# Mutating a nanobody against a DUF4843 protein

The target, a DUF4843 domain-containing protein from Cytophagales: MVEFQDAVVTSPATSLGKTYPIISVANGAGLQTRRINLVGRQRPNQESIKFSVDAKESTAVEGVHYTLEGGMVTLPANSSFGDCKFNILRAPSAAGTSVVLVLVLEGNGSDIKPNENYKRLGFRITL

The starting nanobody: DVQLQASGGGSVQAGGSLRLSCVASQNLPDNYYWGWYRQVPGSQRERVALISRDNTWYAGSVEGRFTISRDNAKNSIYLQMNNLKPEDSAVYYCRAVRKRSYWGQGTQVTVSS

The two are predicted to dock like this:
Amino acid sequence: MVEFQDAVVTSPATSLGKTYPIISVANGAGLQTRRINLVGRQRPNQESIKFSVDAKESTAVEGVHYTLEGGMVTLPANSSFGDCKFNILRAPSAAGTSVVLVLVLEGNGSDIKPNENYKRLGFRITL
Amino acid sequence: DVQLQASGGGSVQAGGSLRLSCVASQNLPDNYYWGWYRQVPGSQRERVALISRDNTWYAGSVEGRFTISRDNAKNSIYLQMNNLKPEDSAVYYCRAVRKRSYWGQGTQVTVSS
Repeated sequence: MVEFQDAVVTSPATSLGKTYPIISVANGAGLQTRRINLVGRQRPNQESIKFSVDAKESTAVEGVHYTLEGGMVTLPANSSFGDCKFNILRAPSAAGTSVVLVLVLEGNGSDIKPNENYKRLGFRITL
Repeated sequence: DVQLQASGGGSVQAGGSLRLSCVASQNLPDNYYWGWYRQVPGSQRERVALISRDNTWYAGSVEGRFTISRDNAKNSIYLQMNNLKPEDSAVYYCRAVRKRSYWGQGTQVTVSS
């Protein structure tokens, strides 16, 4: 199984009715790197883990507030860790407002599945 | 559905100017992100200039040379491109987005040295 490390160690945003945490970030924060854990046996070969945006939970817009740059995490051979990388773009300012980006792990499309409890991680981008 | 029509591309020598126009088929609320992206063959589209409400953003490579503007009466945005350089040569696309993205047809800009 794969999971966001931040989702495991950070309290969910339950006051907002969410089962995943929401991390505050600035407009134009640039490259974000978030740890992905592989729970279970390490793999002898490199694996590619897909991640996507939860459209129902997100108000951030691709190509305005963020880019996923392919939406893939590399799990190196014989490793339990990967880096989820994406960019928070500098978007037009809007003082007193924010947008939300919720990432979802999808797994490798075969035998590596997301951990349903820790597959989501949210970001509140202050504009 | 919203339709976007981009126009105003062409060929110019370095240092010249062009003005791109993008017309929407209906009035767009001002909280749409509306703007211009460009693409060189073999590369990904890149952001050039965006407007939402009264706020703008420009790519560093065009800041100070390009100006985005909006005319709500004409359901249009414009990109005034001054002091054009050969590296500005690309197909320019108009995009409007809030939840869904609407893309216009590209308009070619070619800047010769």

The site is mostly loops, notably target Val61 to His65 and Leu89 to Ala94, which offer hydrophobic side chains and exposed backbone groups. Numbering runs sequentially along each chain, not by an antibody scheme.

All structures and binding outcomes here are computed, and none has been measured. Each candidate is built from and compared with the reference, the best design so far.

## L50M

Q: How is predicted binding affected by L50M?

A: Very negatively. The binder's Leu50, in CDR2, rests against target Pro92, and with methionine the complex has no reliable pose. A longer, more flexible side chain may fit that proline ring less well. The starting design remains the reference.

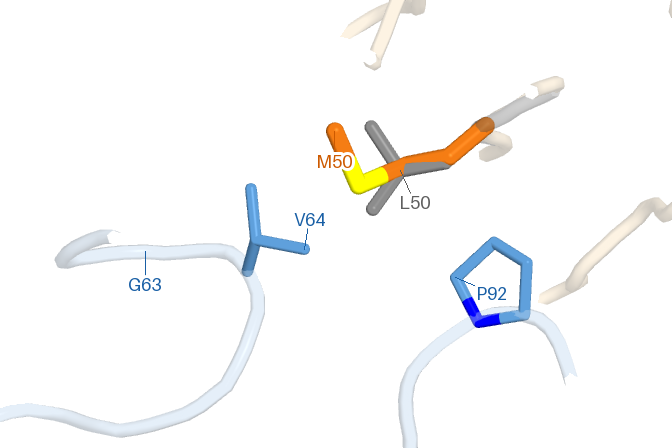
L50M near target Gly63, Val64 and Pro92, with the old side chain gray, the new one orange and target residues blue. Throughout, dashed lines are the polar contacts of just the one model drawn; the text follows the consensus of the predictions, so the two can differ.

## N55R and V97L

Q: Gain, loss or no change from N55R with V97L?

A: A large predicted loss. The binder's Asn55, in CDR2, lies against target Ser93 and hydrogen-bonds to its backbone, while Val97, in CDR3, meets target Val61. Both replacements are bigger, and the candidate has no clear placement. Crowding is plausible, but either mutation could be responsible, and neither is kept.

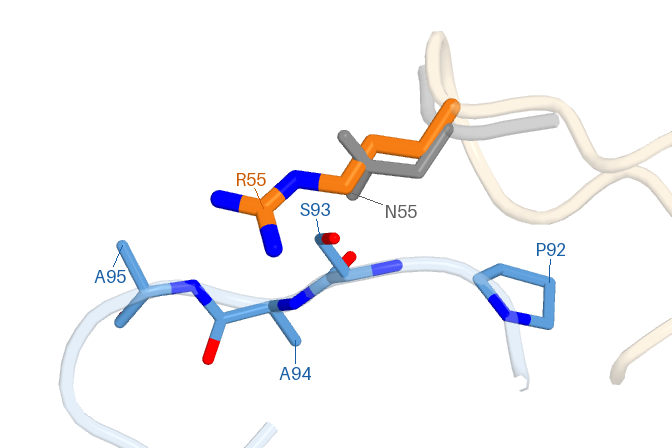
N55R, laid onto the reference pose, beside target Pro92, Ser93, Ala94 and Ala95.

## K99S

Q: Is modelled binding preserved, improved or reduced following K99S?

A: Sharply reduced. The binder's Lys99, in CDR3, has no consistent target contact in the reference, yet serine leaves the binding mode uncertain. The contacts don't explain this. Lysine stays.

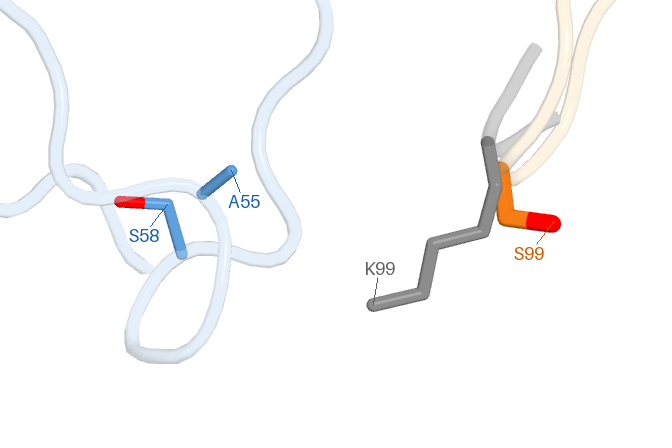
K99S with target Ala55 and Ser58.

## N55L

Q: Does N55L reduce the binder's predicted affinity?

A: Yes, it seems to fall steeply. Leucine is close to asparagine in size but lacks its polar amide, and no convincing complex emerges. With this mutation made alone, a reasonable inference is that the binder's hydrogen bond to the backbone of target Ser93 matters. Asn55 is retained.

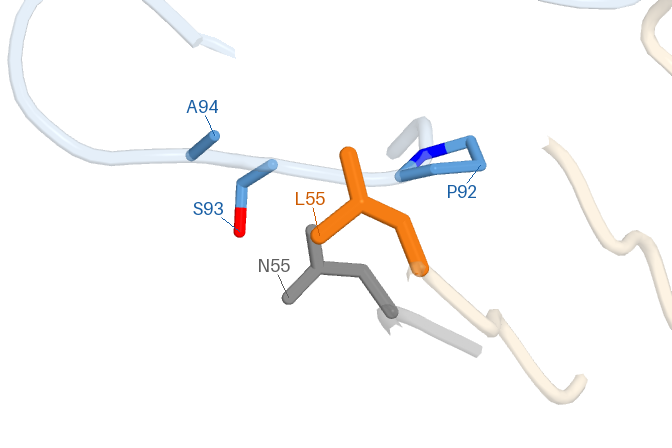
L55 of the N55L candidate with target Pro92, Ser93 and Ala94.

## L50I, N55I and V97L

Q: What do L50I, N55I and V97L together do to computed binding?

A: They weaken it greatly. The binder's contacts with target Pro92, Ser93 and Val61 are all altered at once, and the pose becomes unreliable. Losing the Asn55 amide could be enough, so this says little about the other two mutations. The reference stands.

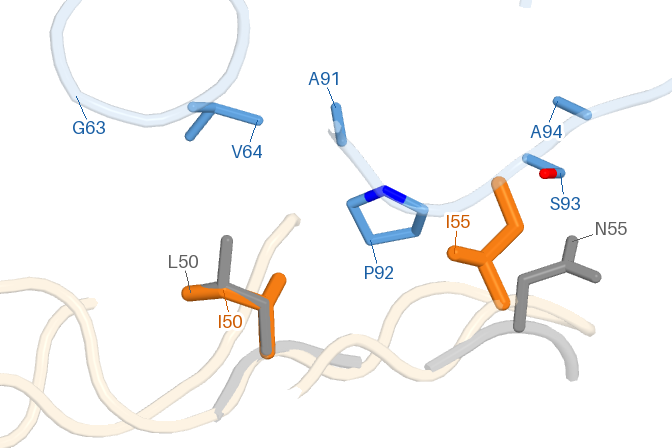
N55I and L50I, laid onto the reference pose, near target Gly63, Val64 and Ala91 to Ala94.

## K99R

Q: Is K99R a gain, a loss or neither?

A: A predicted loss. Arginine keeps the positive charge at binder position 99, but the candidate still cannot be docked with confidence. Charge alone is apparently insufficient, although the contacts don't reveal what lysine adds. The mutation is dropped.

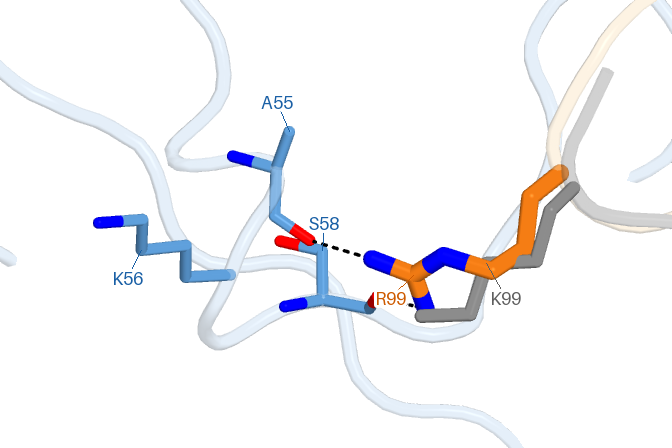
K99R with target Ala55, Lys56 and Ser58.

## R95S

Q: After R95S, is predicted binding preserved, improved or reduced?

A: Greatly reduced. The binder's Arg95, in CDR3, hydrogen-bonds to the backbone of target Glu62. With serine there is no dependable pose, probably because so short a side chain cannot span that gap. It also gives up a positive charge beside an acidic residue. Arg95 stays.

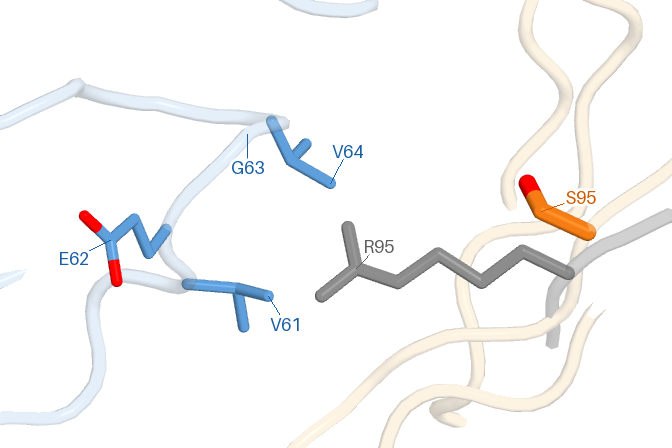
R95S with target Val61, Glu62, Gly63 and Val64.

## L50T, T56S and R95I

Q: Do L50T, T56S and R95I lower the expected affinity?

A: Yes, by a wide margin. The binder's Leu50 sits on target Pro92, and Thr56, also in CDR2, grazes it; both become smaller. Isoleucine at 95 has no side-chain donor for target Glu62. The complex is left unresolved, and the missing arginine is only one possible cause. All are discarded.

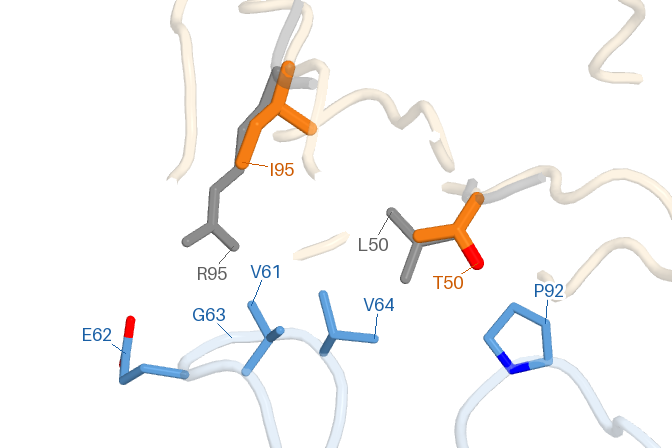
R95I and L50T, laid onto the reference pose, near target Val61 to Val64 and Pro92.

## S52H

Q: How does modelled binding respond to S52H?

A: Positively. The binder's Ser52, in CDR2, makes no lasting contact, whereas histidine just reaches target Pro92. Its ring may fill some space at the edge of the interface, though such a light touch is a thin explanation. This candidate becomes the reference.

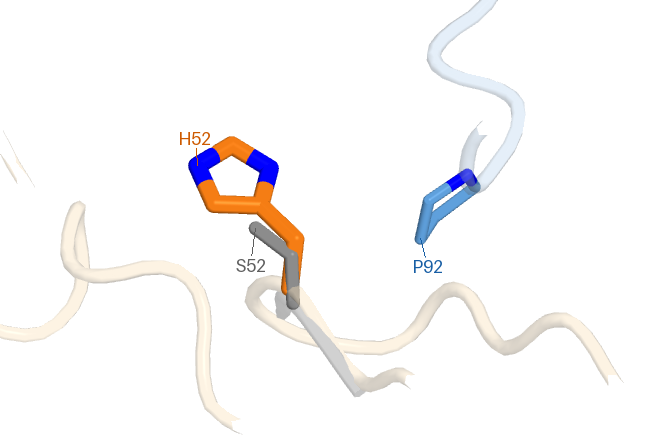
S52H with target Pro92.

## Y33L and V97I

Q: Gain, loss or no change from Y33L plus V97I?

A: A heavy loss is predicted. The binder's Tyr33, in CDR1, lies against target Val64 and His65 and hydrogen-bonds to the histidine. Leucine has neither its ring nor its hydroxyl, while isoleucine at 97 adds bulk by target Val61. No firm pose results. The lost tyrosine is a likely but unproven cause, and neither mutation is kept.

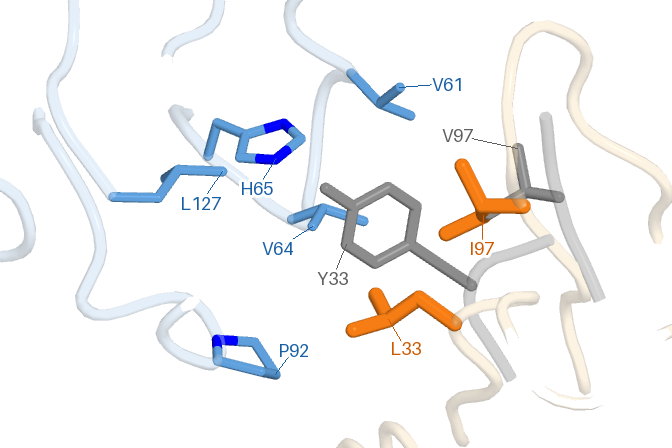
Y33L and V97I with target Val61, Val64, His65, Pro92 and Leu127.

## L50Y, I51N and W57F

Q: Do L50Y, I51N and W57F preserve, improve or reduce computed binding?

A: They reduce it. Within the binder's CDR2, Tyr50 reaches target Val64 as well as Pro92, and position 51 stays out of contact. Phe57 only brushes target Arg90 and Pro92, which the broader tryptophan covers.

Elsewhere, the binder's framework Tyr37 settles against target Gly63 and Arg95 gains a salt bridge to target Glu62, but Asn55 loses its hold on target Ser93. The losses along that loop seem to outweigh the gains, so the reference is unchanged.

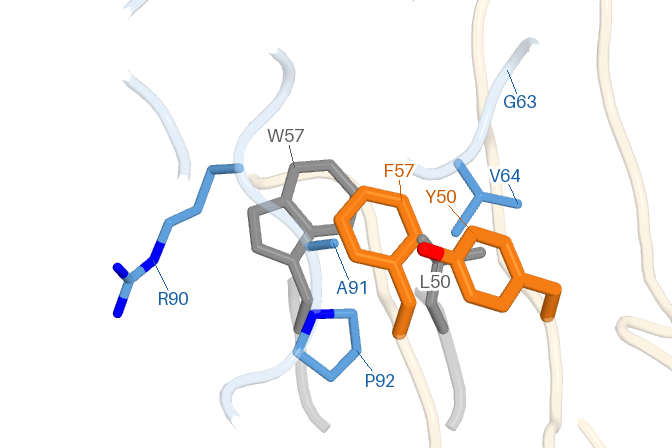
L50Y and W57F with target Gly63, Val64, Arg90, Ala91 and Pro92.

## T56N and R98P

Q: Does T56N with R98P weaken predicted affinity?

A: Yes, it appears much weaker. The binder's Thr56 only skims target Pro92, as Arg98 in CDR3 does target Val61, yet the candidate has no trustworthy pose. Those faint contacts hardly account for it. Proline restricts the backbone and might distort CDR3, but it is not tested alone. Both are set aside.

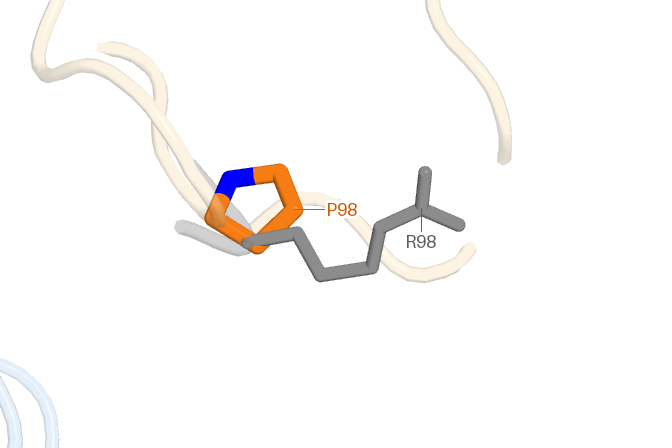
R98P, with no target residue close enough to be drawn.

## N55F and R95L

Q: How is predicted binding affected by N55F and R95L?

A: Negatively. The binder's Phe55 spreads across target Pro92, Ser93 and Ala94 but lacks asparagine's hydrogen bond. Leu95 gives up the bond to target Glu62 and finds no stable contact instead. Added hydrophobic packing apparently fails to make up for these polar links, and the reference holds.

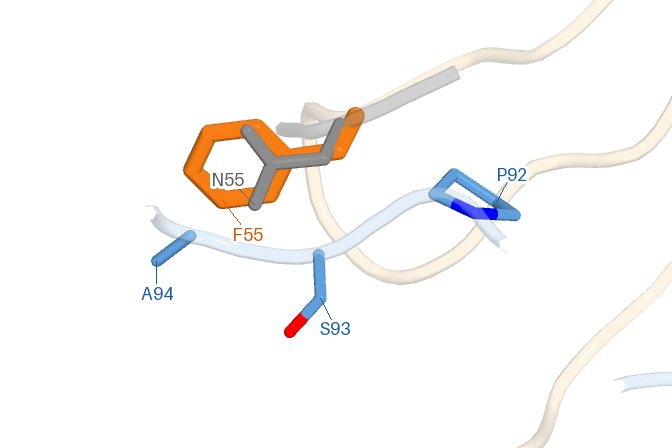
N55F with target Pro92, Ser93 and Ala94.

## H52Y and V97A

Q: Do H52Y and V97A bring a gain, a loss or no change?

A: A predicted gain. The binder's Tyr52 packs against target Pro92, which histidine only grazes, while Ala97 pulls back to a light touch on target Val61. Aromatic rings often pair well with proline, and alanine might relieve crowding, but their effects can't be separated. Both enter the new reference.

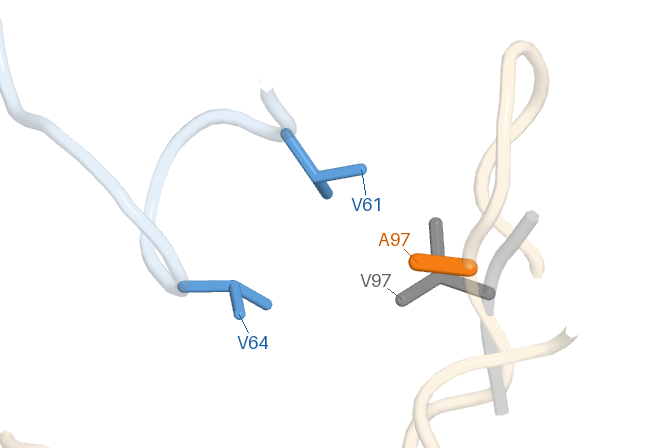
V97A with target Val61 and Val64.

## N55K and R95L

Q: Is modelled binding preserved, improved or reduced by N55K and R95L?

A: Reduced. The binder's Lys55 leans on target Pro92 instead of bonding to Ser93, and Leu95 swaps the bond to target Glu62 for a glancing contact with Val64. The binder's Lys99 also loses a hydrogen bond that it makes, in the current reference, to the backbone of target Ala55.

In return, the binder's Tyr33 bonds to the backbone of target Pro92, Tyr37 meets target Gly63, and Tyr52 meets target Ser93. These seem poor substitutes, and the candidate is dropped.

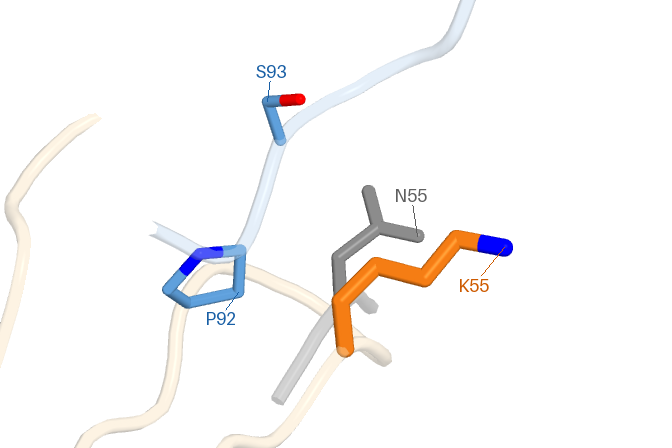
N55K with target Pro92 and Ser93.

## L50I, Y52H and Y58H

Q: Do L50I, Y52H and Y58H reduce the binder's predicted affinity?

A: No, it seems to increase. The binder's Ile50 packs against target Val64 and Pro92, as leucine does in the current reference. His52 gives up tyrosine's contact with Pro92, and position 58, also in CDR2, stays clear of the target. The binder's Tyr33 gains packing against target Val61.

A subtle reseating could be responsible, but no single mutation can take the credit. Evidently Ile50 is tolerated, and contact from position 52 is optional. All three are carried forward.

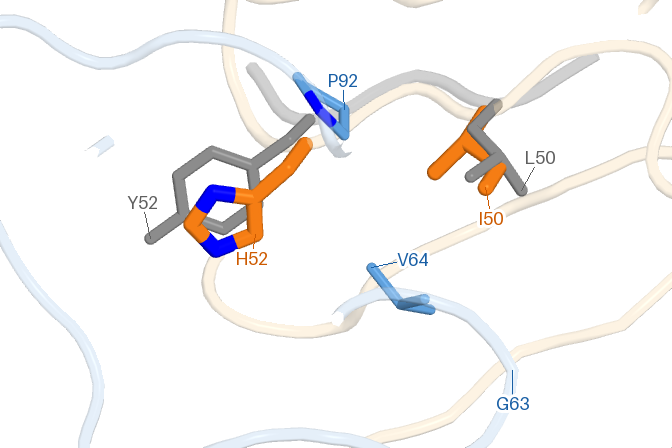
L50I and Y52H with target Gly63, Val64 and Pro92.

## The best design

That last candidate is the best overall: DVQLQASGGGSVQAGGSLRLSCVASQNLPDNYYWGWYRQVPGSQRERVAIIHRDNTWHAGSVEGRFTISRDNAKNSIYLQMNNLKPEDSAVYYCRAARKRSYWGQGTQVTVSS

It carries L50I, S52H, Y58H and V97A. Its modelled interface is confident, and it is predicted to bind far better than the start.

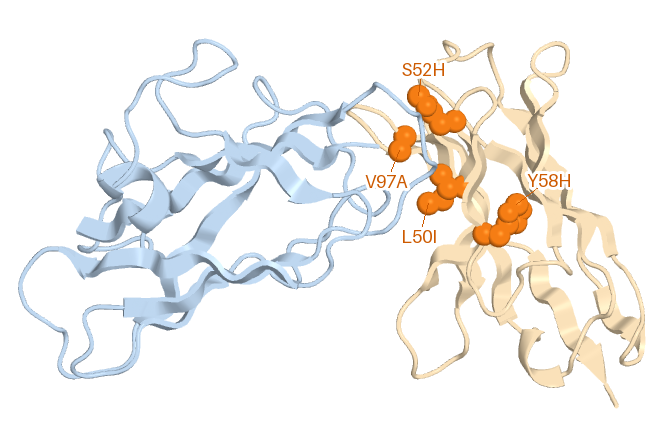
The final complex, with the target pale blue, the binder pale orange and side chains that differ from the start as orange spheres.

## What this target wants

The predictions favor hydrophobic packing around target Val64 and Pro92. On the binder, that means a branched aliphatic residue, leucine or isoleucine, at 50 and a broad tryptophan at 57 over target Arg90 and Pro92. Tyr33 covers target Val61, Val64 and His65 and hydrogen-bonds to the histidine. Positions 33 and 57 are only changed alongside others, so their case is less direct.

Around that patch, the models favor polar side chains that reach the target's exposed backbone. The binder's Asn55 bonds to target Ser93, Arg95 to target Glu62 (with a salt bridge too), and Lys99, in the final design, to target Ala55 and Ser58. In the framework, Tyr37 bonds to target Gly63 and Arg47 to target Val64 and Arg90, though neither is mutated here.

There is more freedom at binder position 52, where histidine and tyrosine both appear in improved designs, and 97 accepts alanine. The predictions argue against methionine at 50 and against replacing Asn55, Arg95 or Lys99, even for extra packing or the same charge. Larger residues at 97 and proline at 98 also warrant caution, though they appear only alongside other mutations.